Editing a nanobody against a DUF1330 domain-containing protein

The target is a DUF1330 domain-containing protein from unclassified Paracoccaceae.

Target sequence: MRGVLMKKAYGIVVYESILDEAKLEAYVELAPKAFDKYGAKFLTRGYPSVLKENARNERTVVVEFPSVEQAEAFYESDEYQLALEALGDGAVRSYKICEAF

Starting nanobody, numbered sequentially along the chain: QVQLVESGGGSVQAGGSLRLSCAASGSTSSVRVYGWFRQAPGKEREGVAALDTYKGKTYYANSVKGRFTVSLDNAKNTVYLQMNSLKPEDTALYYCAADRDLFFSLDWAEYFQYWGQGTQVTVSA

Predicted structure:
């Protein structure tokens, strides 16, 4: 590729349910270390403003990373894995990494 | 959209009290947490206090526990920070913040989406 910048990537996290608020709170306390290290920027976070079709009224998070490689490295990092251990079975959610258009 | 406007800052001698106000407007029914952050010159912004609008739970940084109280007047959509027993190390620019999520950390300001412009608090020895 002729001098092309790496495309951004998005971590897209859709919550289905929160089963243990204390575990989610612990996760939220630990996750910033990983977000800072990998250049993450929140594009949206929280409860949806509008629901359509079969959407659940549950937390939705979109995080932007500098690249797919950085987004995956973030997820697999020691820092984020520690946060995921704290989360444990406290939530049911899907987590996808999608490259920008 | 949520707009936040702080007021009540000023100068006070150590041991004194101040009450900061934060008037919220716009889509305030979507706000799940209000927070107060502060930044002293040459230091990183740090969380001071927060209030969960859903359950009414309050949170405080260890350095201010027992001295500061956060509260909300729902009728006026105004958040207060009562600051008692002020110390010179409390000198900072104080920011009101708000977010649409119940899950946050005072240790990471980036979780908060909406911010005020800040009000200065100066505590002299």
């Amino acid at each position: 590729m002729r001098g092309v910048l790496m495309k951004k990537a998005y971590g897209i996290v859709v919550y289905e349910s929160i089963l243990d608020e204390a575990k989610l709170e612990a996760y939220v306390e630990l996750a910033p270390k990983a977000f800072d290290k990998y250049g993450a920027k929140f594009l949206t976070r929280g409860y949806p403003s509008v629901l359509k079709e079969n959407a659940r009224n549950e937390r939705t998070v979109v995080v932007e990373f500098p690249s797919v490689e950085q987004a995956e490295a973030f997820y697999e990092s020691d820092e984020y894995q520690l946060a995921l251990e704290a989360l444990g079975d406290g939530a049911v959610r899907s987590y996808k990494i999608c490259e920008a258009f | 959209q949520v707009q936040l406007v702080e007021s009540g800052g000023g100068s006070v001698q150590a041991g004194g009290s101040l009450r900061l106000s934060c008037a919220a407007s716009g889509s305030t029914s979507s706000v799940r947490v209000y927070g107060w952050f502060r930044q002293a010159p040459g230091k990183e912004r740090e969380g001071v206090a927060a209030l969960d609008t859903y359950k009414g739970k309050t949170y405080y940084a260890n350095s201010v526990k027992g001295r500061f109280t956060v509260s909300l007047d729902n009728a006026k959509n105004t958040v207060y920070l009562q600051m008692n027993s002020l110390k010179p190390e409390d000198t900072a620019l104080y920011y009101c913040a708000a977010d649409r999520d119940l899950f946050f950390s005072l240790d990471w300001a980036e979780y908060f989406q909406y911010w005020g412009q800040g009000t200065q608090v100066t505590v002299s020895a």

Nothing here is measured: all structures and effects on binding are a model's predictions.

1. The first variant edits the binder's CDR3 loop, changing Phe103 to Tyr and Glu110 to Gly. Phe103 lies against target Ile18, Glu21, Leu24, Glu25 and Arg59, with a backbone hydrogen bond to Arg45, while Glu110 only grazes target Phe42. The variant comes out ahead in the prediction and becomes the running best. Tyr103 keeps those contacts except Glu21, which also loses its salt bridge to binder Lys55. The contacts do not explain the gain, and neither edit can be credited alone.

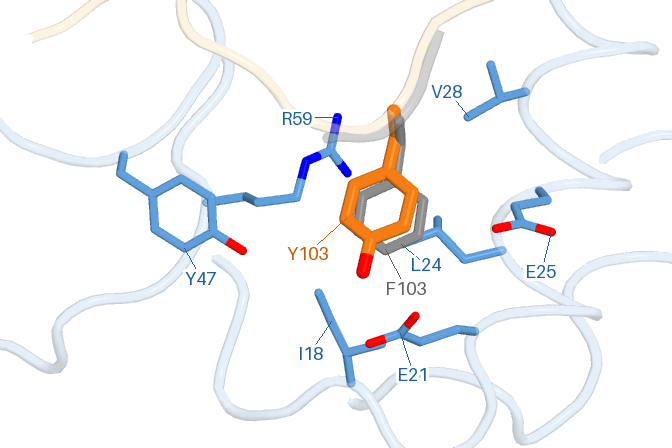
Phe103 to Tyr, with the old side chain gray, the new one orange, and target residues including Ile18, Leu24 and Arg59 blue. Each close-up shows one of several predicted models, with close polar atoms joined by dashes; the text follows the consensus of the predictions, so the two can differ.

2. Binder Tyr103, nestled among target Ile18, Leu24, Glu25 and Arg59, changes to Arg. This is predicted to weaken binding greatly, so Tyr stays. Arg103 forms a salt bridge with target Glu21, but gives up Ile18 and Glu25 and brings a positive charge near Arg59. Lost packing and repulsion probably outweigh the new ion pair.

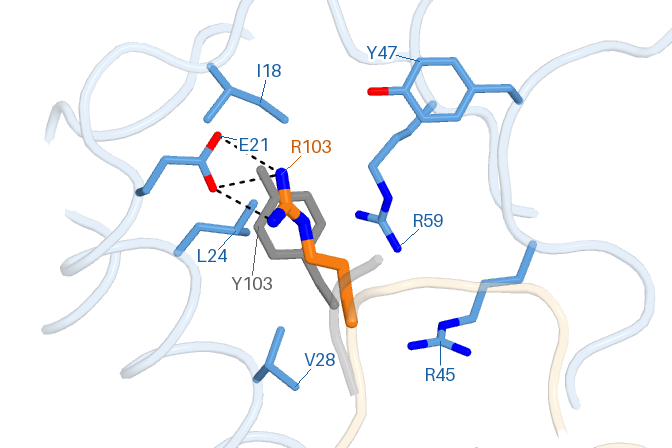
Tyr103 to Arg, with target Glu21, Leu24 and Arg59.

3. The edits are Asp101 to Gln and Phe104 to Tyr, both in CDR3. Asp101 sits against target Gly46 and forms salt bridges with Arg45 and Arg59; Phe104 brushes target Val28, Glu29 and Arg45. A large predicted loss follows, and both edits are dropped. The model cannot place this binder reliably. Removing the negative charge between two arginines is a plausible cause, although Tyr104 may contribute.

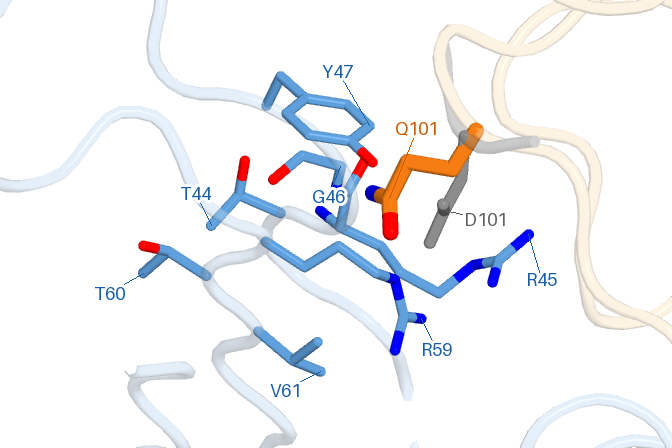
Asp101 to Gln, overlaid on the earlier pose beside target Arg45, Gly46 and Arg59.

4. This variant combines Arg100 to Ile with Tyr103 to Lys in the same loop. Arg100 skims target Thr44 through Tyr47 and Ser49, while Tyr103 occupies its site by target Leu24 and Arg59. The pair is expected to make a much weaker binder and is set aside. No dependable structure emerges, but Lys103 may repeat the difficulty of Arg103 by replacing a ring with a positive charge.

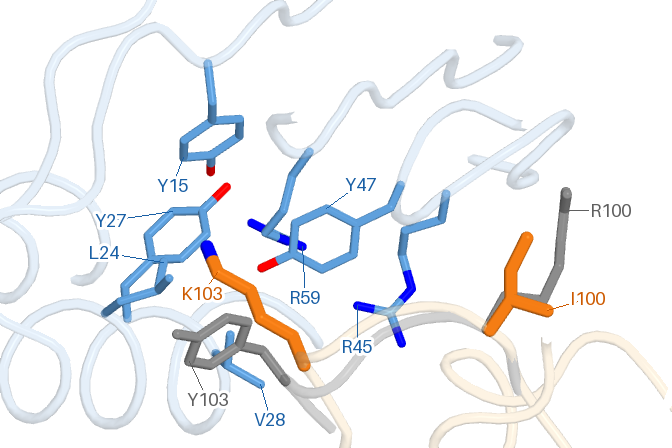
Tyr103 to Lys and Arg100 to Ile, overlaid on the earlier pose with target Leu24, Tyr47 and Arg59.

5. Four CDR3 edits come together: Arg100 to Gly, Tyr103 to Val, Phe104 to Tyr and Trp108 to Arg. Arg100 and Phe104 make only glancing contacts, whereas Tyr103 is well packed, and Trp108 covers target Pro32, Phe35, Asp36 and Phe42, hydrogen bonding to Asp36. The set is predicted to destabilize the complex severely, leaving the running best unchanged. The binding geometry is uncertain; losing two packed aromatic side chains may be responsible.

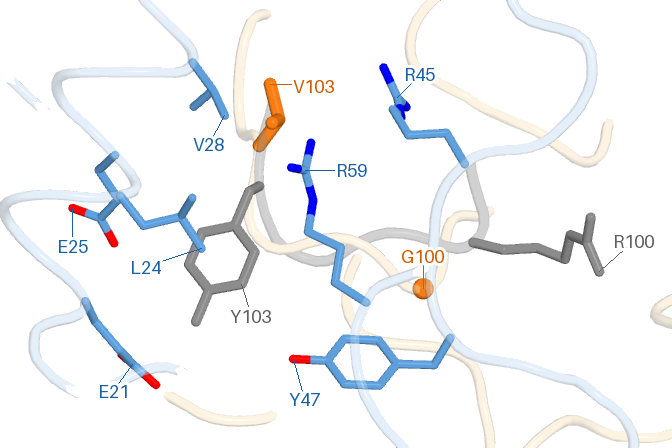
Tyr103 to Val and Arg100 to Gly, with target Leu24, Arg45 and Tyr47.

6. Trp108 to Tyr, made alone, shrinks the binder ring that spans target Pro32, Phe35, Asp36 and Phe42. The prediction is essentially level, and Trp is retained. Tyr108 touches just Pro32 and Phe35, but binder Tyr111 now also reaches Phe35, and binder Arg100 hydrogen bonds to the backbone of target Tyr47. These additions may offset what the smaller ring surrenders.

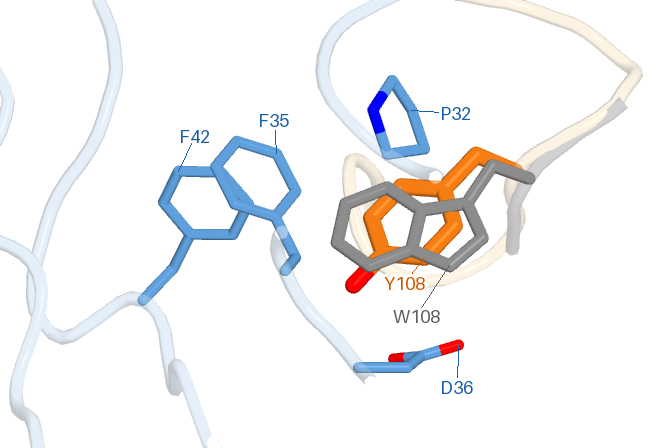
Trp108 to Tyr, with target Pro32, Phe35, Asp36 and Phe42.

7. Binder Asp99, a CDR3 residue in a salt bridge with target Arg45, changes to Met. The edit is predicted to strengthen binding and joins the running best. Met99 hardly meets Arg45, and binder Tyr111 loses its backbone hydrogen bond to that residue, but binder Tyr103 gains packing and a hydrogen bond with target Glu21. Perhaps a second acid is unnecessary when binder Asp101 already pairs with Arg45, and the loop settles better without it.

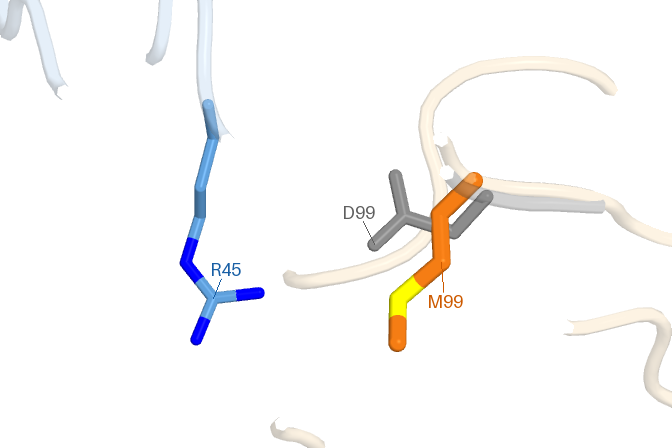
Asp99 to Met, beside target Arg45.

8. Asp101 to Glu adds one methylene to the binder side chain that bridges target Arg45 and Arg59. The variant falls far behind in the prediction, so Asp remains. Glu101 still touches target Gly46 and pairs with Arg59, but lets go of Arg45. Binder Arg32 also loses target Tyr47, and binder Tyr103 loses target Glu21. Since the charge is unchanged, the site appears to need the shorter reach of Asp.

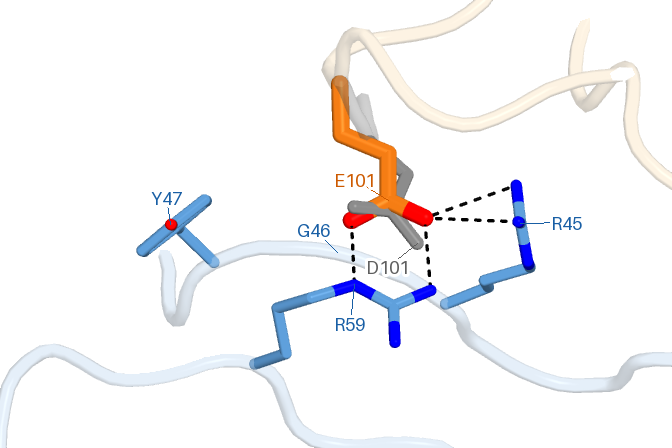
Asp101 to Glu, with target Arg45, Gly46, Tyr47 and Arg59.

9. Lys57 to Arg in CDR2 accompanies Arg100 to Phe, Leu102 to Asp and Trp108 to Tyr in CDR3. Lys57 has no lasting contact, Arg100 skims the target around Tyr47, Leu102 rests on that tyrosine, and Trp108 covers the patch around target Pro32. The result is a predicted gain, and all four edits are carried forward. Phe100 makes a backbone-to-backbone hydrogen bond with target Tyr47, which Asp102 scarcely touches. Arg57 grazes target Glu25, and Tyr108 lies on target Pro32 and Phe35. Binder Lys55 regains its salt bridge to target Glu21, binder Tyr103 trades Glu21 for Glu25, and binder Tyr111 reaches Phe35. Tyr108 made little difference in variant 6, so the benefit probably involves the other edits.

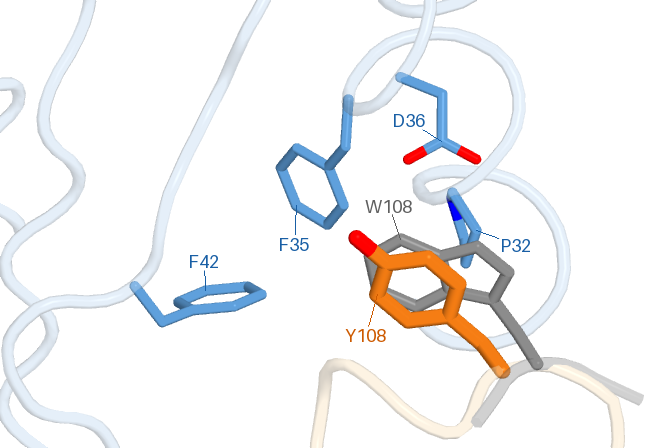
Trp108 to Tyr, shown against target Pro32, Phe35, Asp36 and Phe42.

10. The binder receives Asp101 to Thr and Tyr111 to Asp. Asp101 holds the two target arginines. Tyr111, also in CDR3, contacts target Val28, Pro32, Phe35, Phe42 and Arg45, and hydrogen bonds to the Val28 backbone. Binding is predicted to weaken sharply, and neither edit is kept. Without a trustworthy pose the cause is unclear, but one edit removes a paired charge and the other puts a charge into a largely nonpolar site.

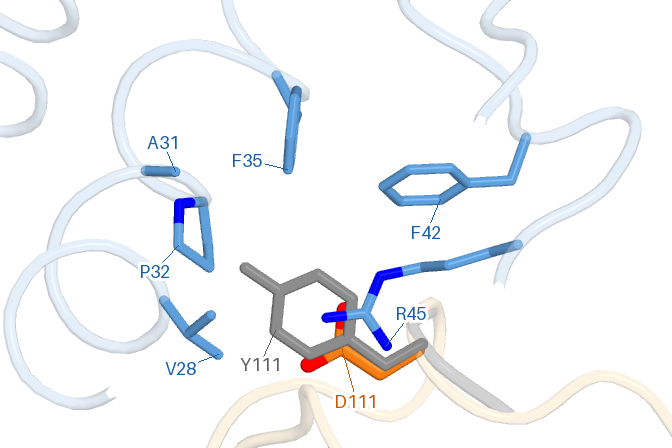
Tyr111 to Asp, overlaid on the earlier pose among target Val28, Pro32 and Phe42.

11. Each binder CDR takes an edit: Val33 to Thr, Tyr54 to Arg and Asp102 to Ser. Val33 and Tyr54 have no consistent target contact, and Asp102 only brushes target Tyr47. This variant is expected to be a stronger binder and becomes the running best. The new residues engage the target no more than the old, although binder Tyr103 recovers its hydrogen bond to target Glu21. The benefit may be indirect and cannot be assigned to one edit.

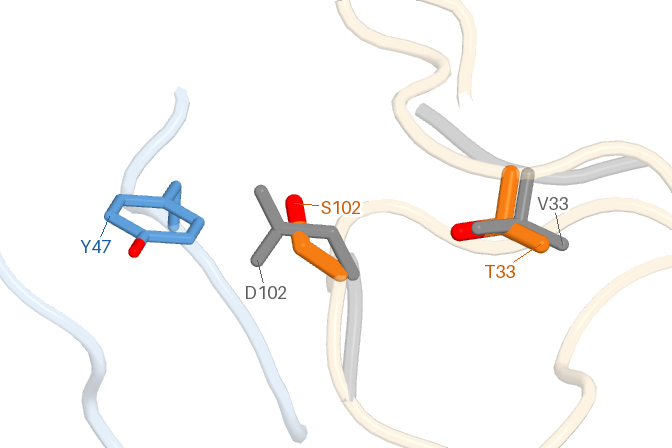
Asp102 to Ser and Val33 to Thr, with target Tyr47.

12. Binder Phe100, whose backbone pairs with that of target Tyr47, changes to His. Predicted binding is about the same, and the running best keeps Phe. His100 makes the same hydrogen bond, which suggests that this main-chain contact accommodates either ring.

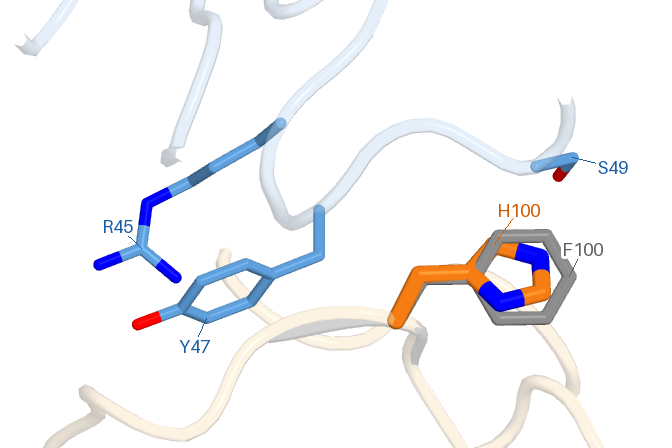
Phe100 to His, near target Arg45, Tyr47 and Ser49.

13. Tyr111 to Glu replaces the binder ring that sits among target Val28, Pro32, Phe42 and Arg45 and bonds to the Val28 backbone. The predicted loss is large, so Tyr stays. The model finds no reliable arrangement for the complex. Despite the nearby arginine, a carboxylate probably suits this site poorly, since it supplies neither aromatic packing nor a hydrogen bond donor.

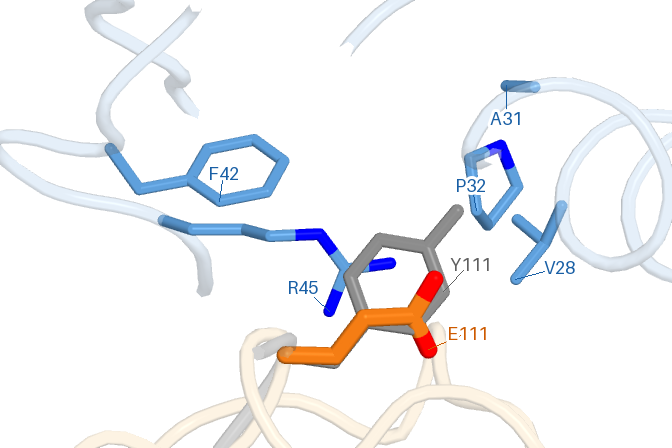
Tyr111 to Glu, overlaid on the earlier pose with target Val28, Phe42 and Arg45.

14. Phe100 to Trp is paired with Tyr111 to Phe. The old residues hydrogen bond to the target backbone at Tyr47 and Val28, respectively. The variant comes out far behind in the prediction and is discarded. Trp100 preserves its bond, while Phe111 keeps its packing but has no hydroxyl to offer Val28. That missing bond is the likelier cause, though the bulk of Trp100 cannot be excluded.

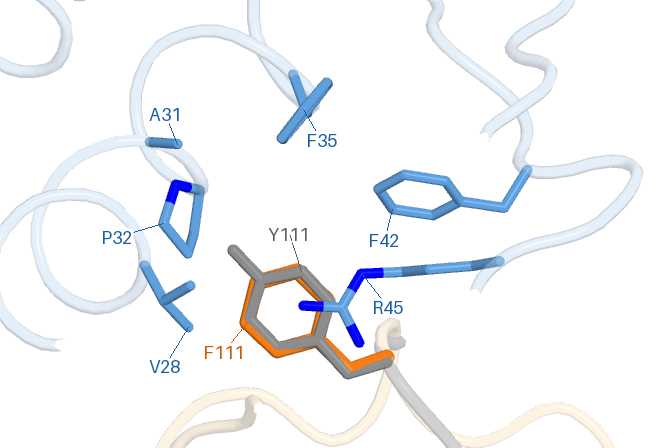
Tyr111 to Phe, among target Val28, Pro32, Phe42 and Arg45.

15. The edits are Arg32 to Ile in CDR1, with Ser102 to Thr, Tyr108 to Trp and Tyr111 to Phe. Arg32 leans on target Tyr47, which Ser102 grazes; Tyr108 touches target Pro32, and Tyr111 bonds to target Val28. Together they are predicted to destabilize the complex greatly, and none is adopted. The binder shifts: Ile32 still meets Tyr47 and Thr102 stays peripheral, but Trp108 has no steady contact and Phe111 retains only target Phe42 and Arg45. Binder Tyr103 loses target Ile18 and its bond to Glu21. New contacts, such as binder Arg54 on Tyr47, apparently fail to compensate for the loosened aromatic residues.

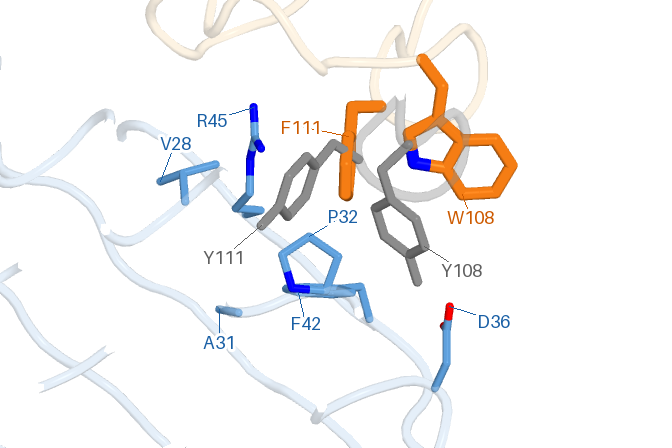
Tyr111 to Phe and Tyr108 to Trp, with target Val28, Pro32 and Phe42.

16. This variant makes the binder edits Arg32 to Tyr, Asp101 to Val, Ser105 to Ala and Tyr111 to Phe. On the target, the old residues respectively touch Tyr47, bridge Arg45 and Arg59, hydrogen bond to Glu29, and bond to the Val28 backbone. A much weaker binder is expected, and the running best stands. The nanobody docks differently, with Tyr32 on target Glu25, Val101 on target Leu24, Phe111 on target Arg45 and Ala105 without a stable partner. Removing several polar anchors at once probably undoes the original orientation.

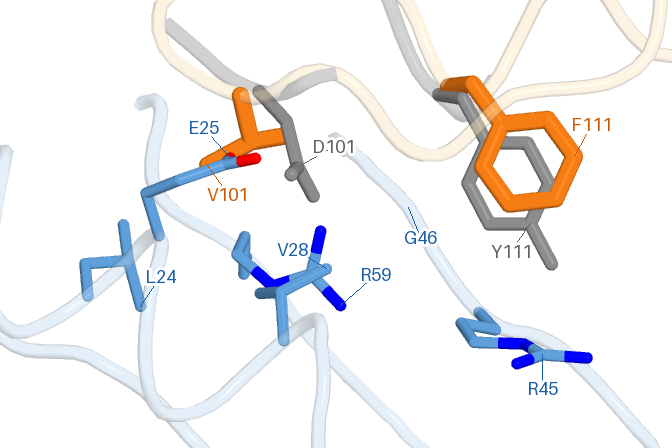
Tyr111 to Phe and Asp101 to Val, with the old binder overlaid on the new pose near target Leu24, Arg45 and Arg59.

The overall best is variant 11, which is predicted to bind far more strongly than the starting nanobody. It carries Val33 to Thr, Tyr54 to Arg, Lys57 to Arg, Asp99 to Met, Arg100 to Phe, Leu102 to Ser, Phe103 to Tyr, Trp108 to Tyr and Glu110 to Gly.

Final sequence: QVQLVESGGGSVQAGGSLRLSCAASGSTSSVRTYGWFRQAPGKEREGVAALDTRKGRTYYANSVKGRFTVSLDNAKNTVYLQMNSLKPEDTALYYCAAMFDSYFSLDYAGYFQYWGQGTQVTVSA

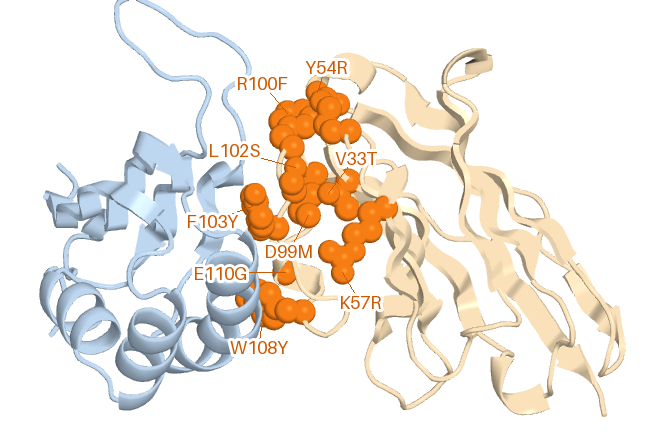
The final complex, with the target pale blue, the binder pale orange and side chains that differ from the start as orange spheres.

The predictions favor a binder anchored by three CDR3 positions. Position 101 calls for the short acid Asp between target Arg45 and Arg59. Position 103 suits an aromatic ring against target Ile18 and Leu24, with Tyr able to bond to Glu21. Position 111 favors Tyr, its ring against target Pro32 and Phe42 and its hydroxyl on the Val28 backbone. Around these anchors, binder Lys55 and Arg57 pair with target Glu21 and Glu25, binder Ser105 bonds to target Glu29, and binder Arg32 rests on target Tyr47.

The model accepts Phe or His at binder position 100 and Trp or Tyr at 108, and prefers Met to Asp at 99. It disfavors a longer acid at 101, a positive charge at 103 and an acid at 111. Neutralizing 101 or removing the hydroxyl at 111 also looks costly, although those edits appear only alongside others.